A binder for this site on an acyl carrier protein from Chloroflexota faces a mixed chemical problem: nonpolar side chains, which favor burial, lie beside carboxylates, which are costly to bury without a polar partner. The binder is a nanobody, numbered sequentially along its chain.

Target: MADTTQRVIQVVARELRTPESSITAASKFQEDLGADSLALTRLGMALETEFGCTVLDDDAELIVTVGGMVTYIEGRLAA

Starting binder: DVQLVESGGGLVQPGGSLRLSCAASESIVGISIMAWYRQGPGEQRELVAVILRKGRPVYADSVKGRFTISRDNAKNMVYLLMSNLRPEDTAVYYCNRGMQPPWGQGTQVTVSS

Computed backbone of the complex, before any changes:
């Protein structure tokens, strides 16, 4: 749980060039962290590499917040 | 493991077109996201276009409307059709499946004014 959250924040901080200390579960990728659609796609690819699970799918629901991404990834890892 | 080989680059005049190809050594194109990156002289490698598993594309704003990414899963090929080329598009172009090393040799595209 905390390990997954920390790992997601580290990847987000690297990919969006944002300090880890400014990122919370409530942070919105586009509105708060300034990600455009290409940046979100790049972030998704980085998260797939970090966790070894599918994050980007043609039919996937848009994940808006960092916390939403953590929950999604935790669900993929538990399956 | 899986090798990705880029080809189709060359020297072209501004406004010209090229089609880049990315050949995969194994049948992974249909189960992987595929992407084109480029690296200009003295620059960092940047993402240009992505094609998702079922064919939905995503583009950098700088190439939107000019470049088209596509995939042919039966042939294990990914393509980048580049139109209306500009000197700023000069770079080595790489294909990759999600920023994972190793990177290939790439294919040089030079747009000469």
């Amino acid at each position: 749980m905390a390990d997954t959250t920390q790992r997601v924040i580290q990847v987000v901080a690297r990919e969006l060039r944002t300090p880890e200390s400014s990122i919370t579960a409530a942070s919105k990728f586009q509105e708060d962290l300034g990600a455009d659609s290409l940046a979100l796609t790049r972030l998704g690819m980085a998260l797939e590499t970090e966790f070894g699970c599918t994050v980007l799918d043609d039919d996937a629901e848009l994940i808006v917040t960092v916390g939403g991404m953590v929950t999604y990834i935790e669900g993929r890892l538990a399956a | 493991d899986v090798q990705l080989v880029e080809s189709g680059g060359g020297l072209v005049q501004p406004g010209g077109s090229l089609r880049l190809s990315c050949a995969a050594s194994e049948s992974i194109v249909g189960i992987s996201i595929m992407a084109w990156y480029r690296q200009g002289p003295g620059e960092q490698r940047e993402l240009v276009a992505v094609i998702l598993r079922k064919g939905r594309p995503v583009y950098a704003d700088s190439v939107k409307g000019r470049f088209t990414i596509s995939r042919d899963n039966a042939k294990n090929m990914v393509y980048l059709l580049m139109s209306n080329l500009r000197p700023e598009d000069t770079a080595v172009y790489y294909c990759n499946r999600g920023m994972q090393p190793p990177w290939g040799q790439g294919t040089q595209v030079t747009v000469s004014s």

All structures and effects described here are computed predictions, not measurements. Each variant is made from the reference, the best design so far, and compared with it. Substitutions always refer to the binder.

The first variant combines p.Ala35Ile in CDR1 with p.Arg56His in CDR2. Ala35 has no persistent target contact, while the backbone of Arg56 hydrogen-bonds to target Asp58. The pair is predicted to render the binder far less sticky toward the target. No reliable binding geometry emerges, and the effects of added bulk and lost charge cannot be separated.

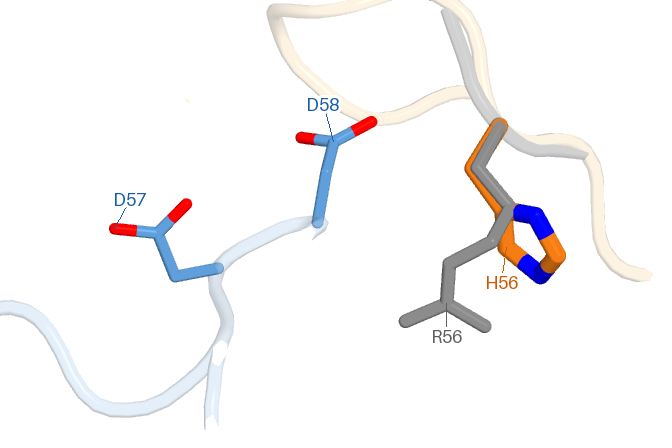
p.Arg56His near target Asp57 and Asp58, overlaid on the reference complex, with the old side chain gray, the new one orange and target residues blue. Throughout, dashed lines are the polar contacts of just the one model drawn; only those that persist from model to model count as bonds in the text.

In CDR3, p.Gln100Arg replaces a glutamine that grazes target Thr49. The predicted annotation is affinity-reducing. The variant cannot be placed with confidence, a result that so marginal a contact does not explain.

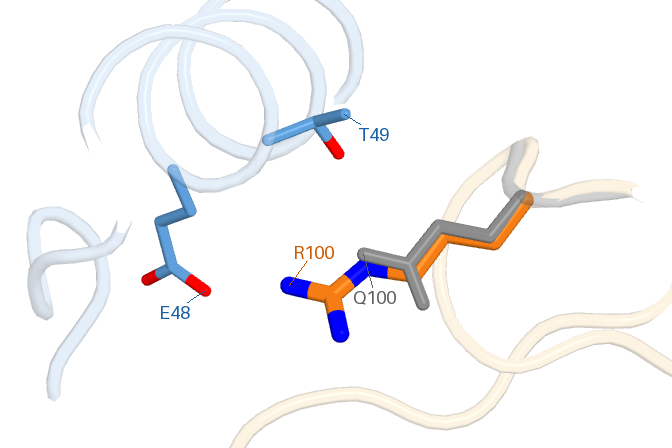
p.Gln100Arg near target Glu48 and Thr49, overlaid on the reference complex.

The substitutions p.Ile33Arg and p.Met99Glu alter a CDR1 residue resting on target Met45 and Leu56 and a CDR3 residue resting on target Arg42. Following them, modelled binding is reduced. Arg33 keeps the Met45 contact, forms salt bridges with target Glu48 and Asp57, and hydrogen-bonds to the target Val55 backbone; Glu99 finds no stable partner. Binder Lys54 and Arg56 also gain salt bridges, but binder residues 33, 52 and 53 lose their contacts with target Leu56. The new ion pairs may not repay that loss.

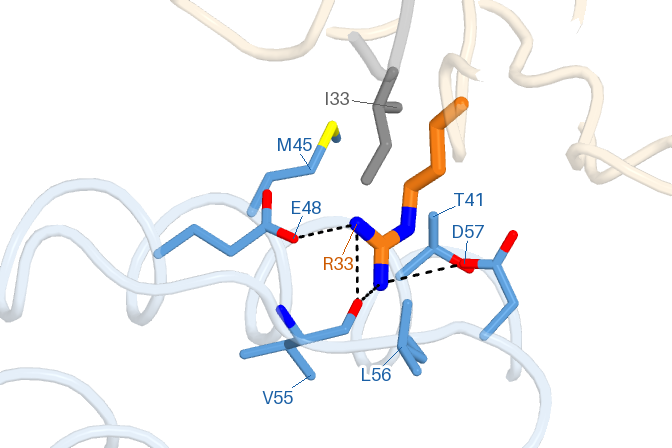
p.Ile33Arg with target Met45, Glu48, Val55, Leu56 and Asp57.

Next, p.Leu52Val shortens a CDR2 side chain lying against target Leu56 and Asp58, and p.Met99Gly removes the one against target Arg42. The binder bearing both is expected to engage the target far less tightly than the reference does. Its position is unresolved. Valine may fall short of target Leu56, although the pair does not isolate that effect.

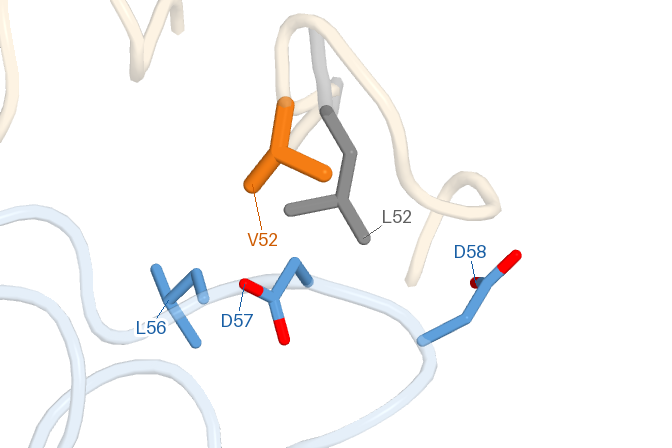
p.Leu52Val with target Leu56, Asp57 and Asp58.

The pair p.Arg53Lys and p.Lys54Tyr alters adjacent basic residues in CDR2. Arg53 forms a salt bridge with target Glu48 and hydrogen-bonds to the target Leu56 backbone. Lys54 lies against target Asp58 and pairs with Asp59, and both binder backbones hydrogen-bond to Asp58. The changes make the binder much less sticky in the prediction, with no dependable complex. Lysine offers fewer hydrogen-bond donors than arginine, and tyrosine removes a positive charge; either could matter on this acidic loop.

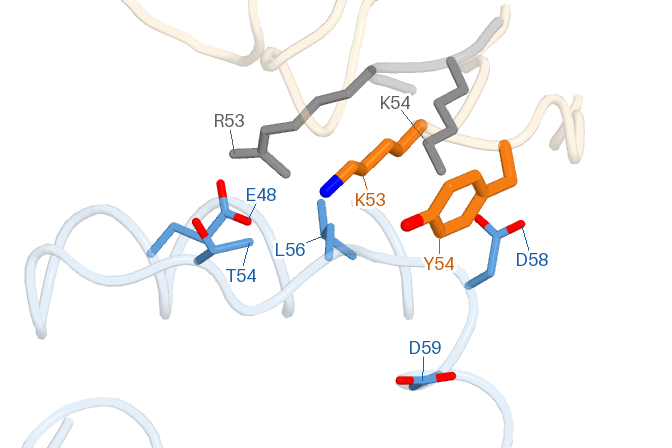
p.Arg53Lys and p.Lys54Tyr with target Glu48, Leu56, Asp58 and Asp59.

With p.Arg53Phe and p.Tyr59Leu, the arginine bridging target Glu48 and Leu56 changes together with a CDR2 tyrosine that brushes target Leu38. The computed annotation is strongly affinity-reducing. The binding mode is uncertain. Phenylalanine can supply neither of the arginine side chain's polar bonds, a plausible cause, though Leu59 may contribute.

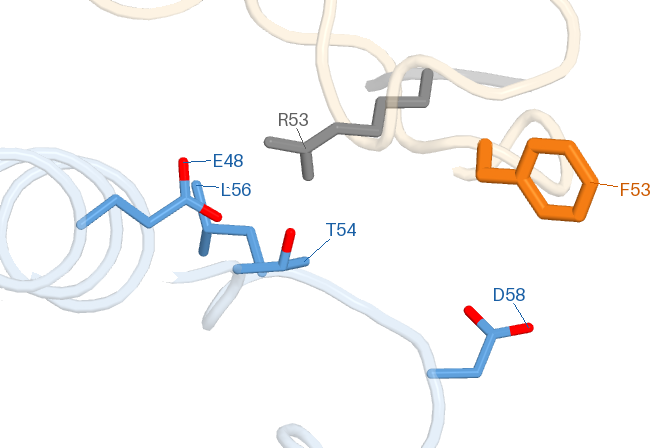
p.Arg53Phe with target Glu48, Thr54, Leu56 and Asp58.

The single substitution p.Arg56Gly affects the residue whose backbone bonds to target Asp58. Predicted binding is greatly reduced, and no convincing arrangement is found. Glycine retains the backbone groups, so the original contact alone does not explain this. Added loop flexibility or the loss of positive charge near an acidic surface may be responsible.

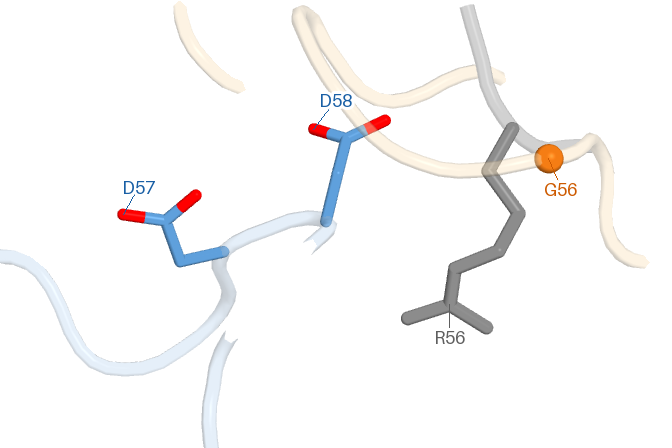
p.Arg56Gly near target Asp57 and Asp58, overlaid on the reference complex.

In CDR2, p.Val58Asp replaces a valine nestled against target Leu38 and Thr41. This binder is predicted to engage the target far less tightly than the reference does. Its orientation is undefined, but a carboxylate would probably be costly to bury against a leucine, especially on an already acidic target.

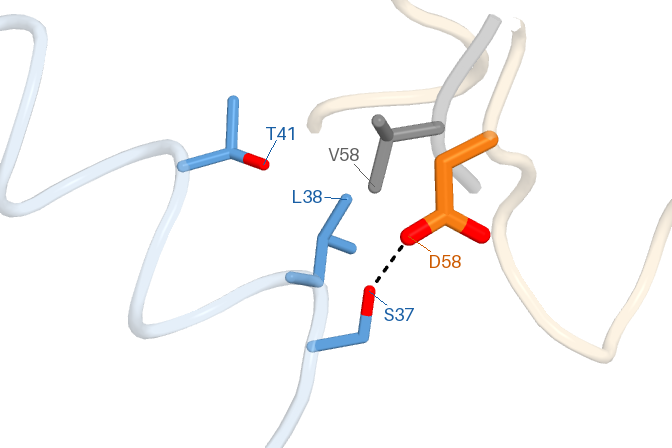
p.Val58Asp with target Ser37, Leu38 and Thr41.

The combination of p.Ile33Leu and p.Met99Asn revisits the residues touching target Met45 and Leu56, and target Arg42, respectively. It leaves the modelled binder less sticky. Leu33 preserves both contacts, whereas Asn99 has no lasting one. Binder Val58 gains target Ser37, and binder Arg53 trades target Glu48 for Asp57. Binder Leu52 and Arg53 again lose hold of target Leu56, suggesting that this rearrangement is unfavorable, whichever substitution causes it.

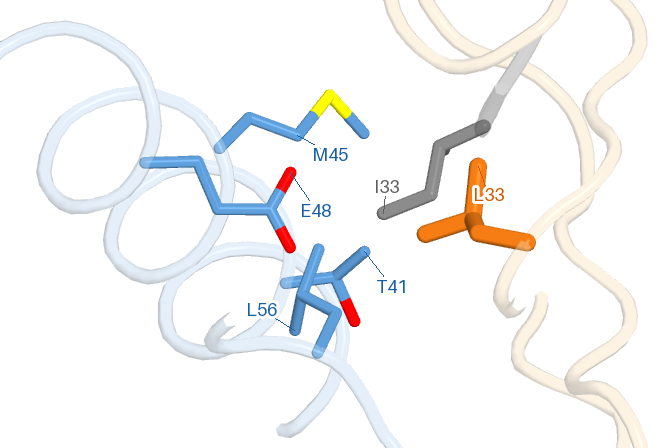
p.Ile33Leu with target Thr41, Met45, Glu48 and Leu56.

Another variant joins p.Lys54Ser, at the lysine contacting target Asp58 and Asp59, to p.Gln100Arg, at the glutamine skirting target Thr49. The predicted annotation is strongly affinity-reducing. No trustworthy complex results. The drop exceeds that for p.Gln100Arg alone, suggesting that the length or charge of Lys54 is useful.

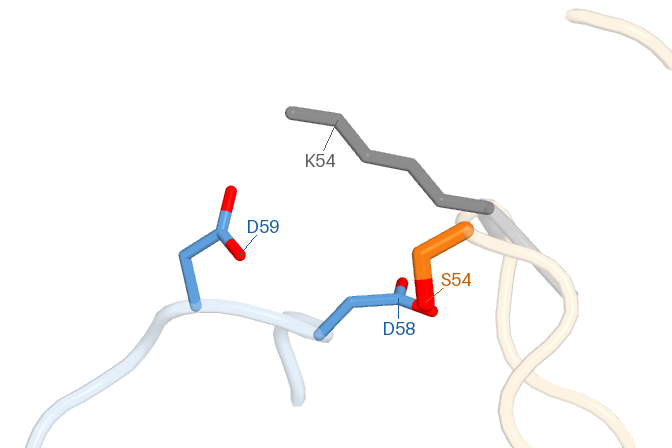
p.Lys54Ser near target Asp58 and Asp59, overlaid on the reference complex.

On its own, p.Arg53Ser truncates the side chain linking target Glu48 to the target Leu56 backbone. Following this change, computed binding is reduced, and the binder has no well-defined placement. Serine is uncharged and presumably too short to span these partners.

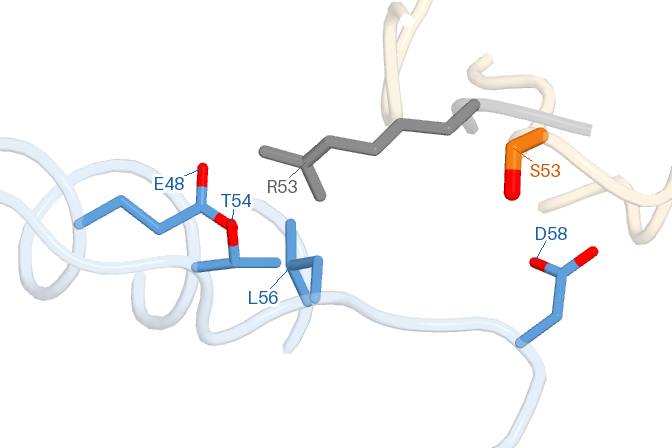
p.Arg53Ser with target Glu48, Thr54, Leu56 and Asp58.

The substitutions p.Val50Ile and p.Gly98Gln enlarge a CDR2 valine set against target Thr41 and a CDR3 glycine just touching target Met45. The resulting binder is expected to engage far less tightly than the reference. Its docking is unreliable. Crowding against the target helix is possible, but cannot be assigned to either change.

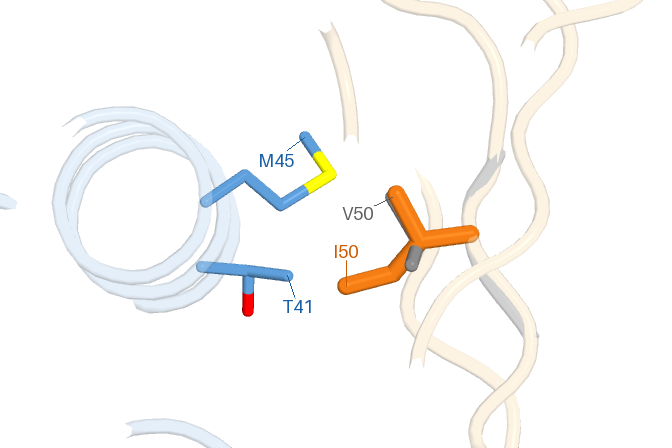
p.Val50Ile near target Thr41 and Met45, overlaid on the reference complex.

Next come p.Ile31Thr, at a CDR1 residue with no persistent target contact, and p.Met99Gly, at the methionine against target Arg42. Together they render the binder stickier in the prediction, and both are carried into a new reference. Thr31 remains out of contact, and Gly99 only grazes target Met45. Binder Val58 now reaches target Ser37, and binder Gln100 settles on target Thr49. Binder Leu52, Arg53 and Lys54 give up some contacts with target Asp58; the first two now meet Asp57 while keeping Leu56. Removing the methionine may let the binder reseat, although Thr31 could share the credit.

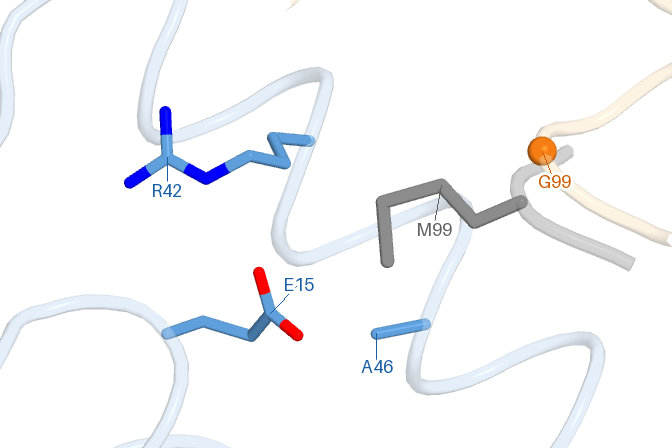
p.Met99Gly with target Glu15, Arg42 and Ala46.

On this background, p.Leu52Val and p.Arg53Ser shorten two residues that contact target Leu56 and Asp57, the arginine also pairing with target Glu48. The modelled annotation is strongly affinity-reducing. No credible bound structure emerges, consistent with CDR2 needing long side chains here to grip the target loop.

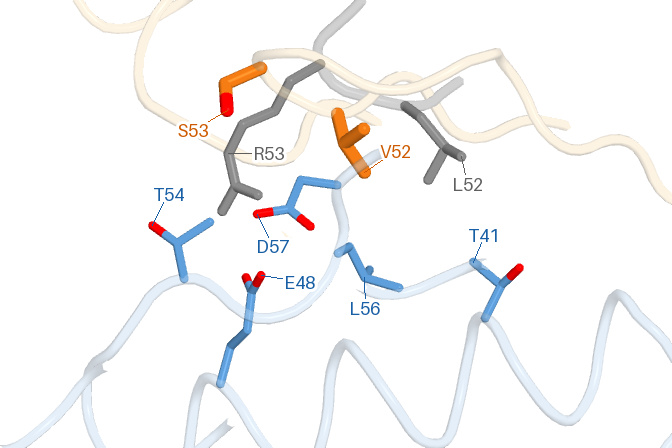
p.Leu52Val and p.Arg53Ser with target Glu48, Leu56 and Asp57.

In CDR3, p.Gly98Glu changes a glycine lightly touching target Met45 and Thr49, and p.Gln100Arg changes the glutamine now resting on Thr49. Predicted binding is enhanced, and the reference takes on both. Arg100 keeps the Thr49 contact, while Glu98 sits near the like-charged target Glu48. These contacts do not explain the gain. Since p.Gln100Arg alone was unfavorable in the starting binder, its effect may depend on Glu98 or on the reseated interface.

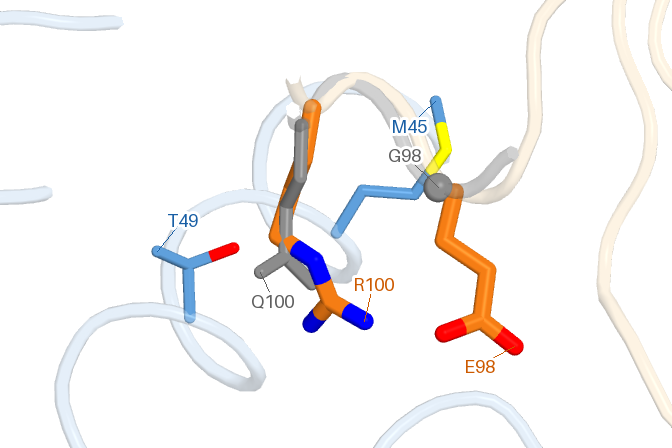
p.Gly98Glu and p.Gln100Arg with target Met45 and Thr49.

The pair p.Lys54Arg and p.Tyr59Met alters a lysine lying against target Asp58 and a tyrosine at the fringe of target Leu38. This binder is predicted to engage about as tightly as the reference, which is retained. Arg54 forms a salt bridge with Asp58, and Met59 touches Leu38 only faintly. Either long basic side chain appears to suit position 54, unless the two effects cancel.

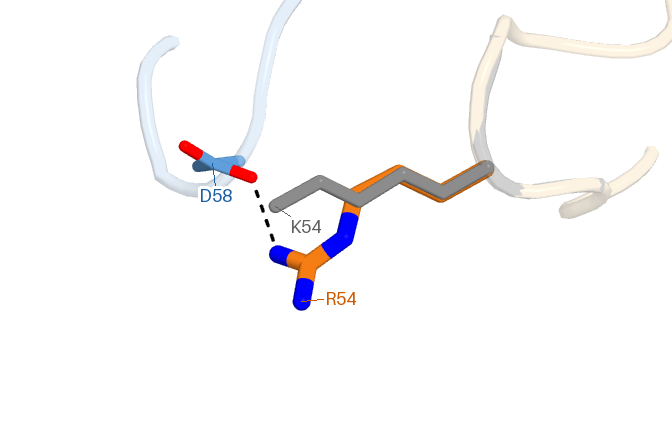
p.Lys54Arg with target Asp58.

In CDR2, p.Pro57Thr replaces a proline that has no steady target contact. It makes the modelled binder stickier, and the variant becomes the reference. Thr57 also stays clear of the target, so direct contacts offer no explanation. Releasing the proline's backbone constraint may help the neighboring binder residues Arg56 and Val58 settle.

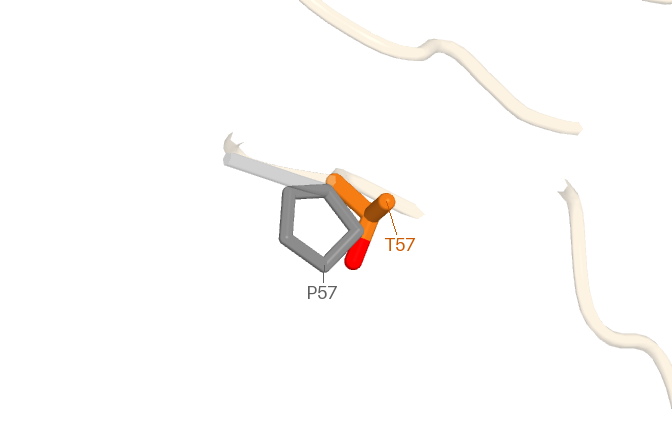
p.Pro57Thr, with no target residue close enough to be drawn.

The best design overall carries p.Ile31Thr, p.Pro57Thr, p.Gly98Glu, p.Met99Gly and p.Gln100Arg. It is predicted to bind far better than the starting binder, with a confidently modelled interface.

Final binder: DVQLVESGGGLVQPGGSLRLSCAASESIVGTSIMAWYRQGPGEQRELVAVILRKGRTVYADSVKGRFTISRDNAKNMVYLLMSNLRPEDTAVYYCNREGRPPWGQGTQVTVSS

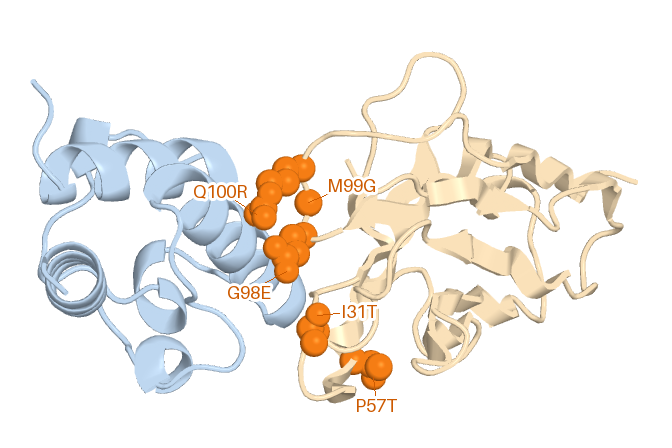
The final complex, with the target pale blue, the binder pale orange and side chains that differ from the start as orange spheres.

The predictions favor a binder that covers the target's Leu38, Thr41, Met45 and Leu56 with aliphatic side chains, supplied by binder Ile33, framework Leu47, Val50, Leu52 and Val58. They also favor long basic residues in CDR2. Binder Arg53 ties target Glu48 to the Leu56 backbone, lysine or arginine at binder position 54 lies along the acidic loop, and binder Arg56 pairs with target Glu61. Gains come from changes around this core: glycine at 99 with threonine at 31, glutamate at 98 with arginine at 100, and threonine at 57.

The predictions disfavor aspartate at binder position 58, serine at 53 and glycine at 56. Paired variants also caution against shortening Leu52, enlarging Val50 or removing the charge at 54. Extra salt bridges appear to be a poor exchange for the hold on target Leu56.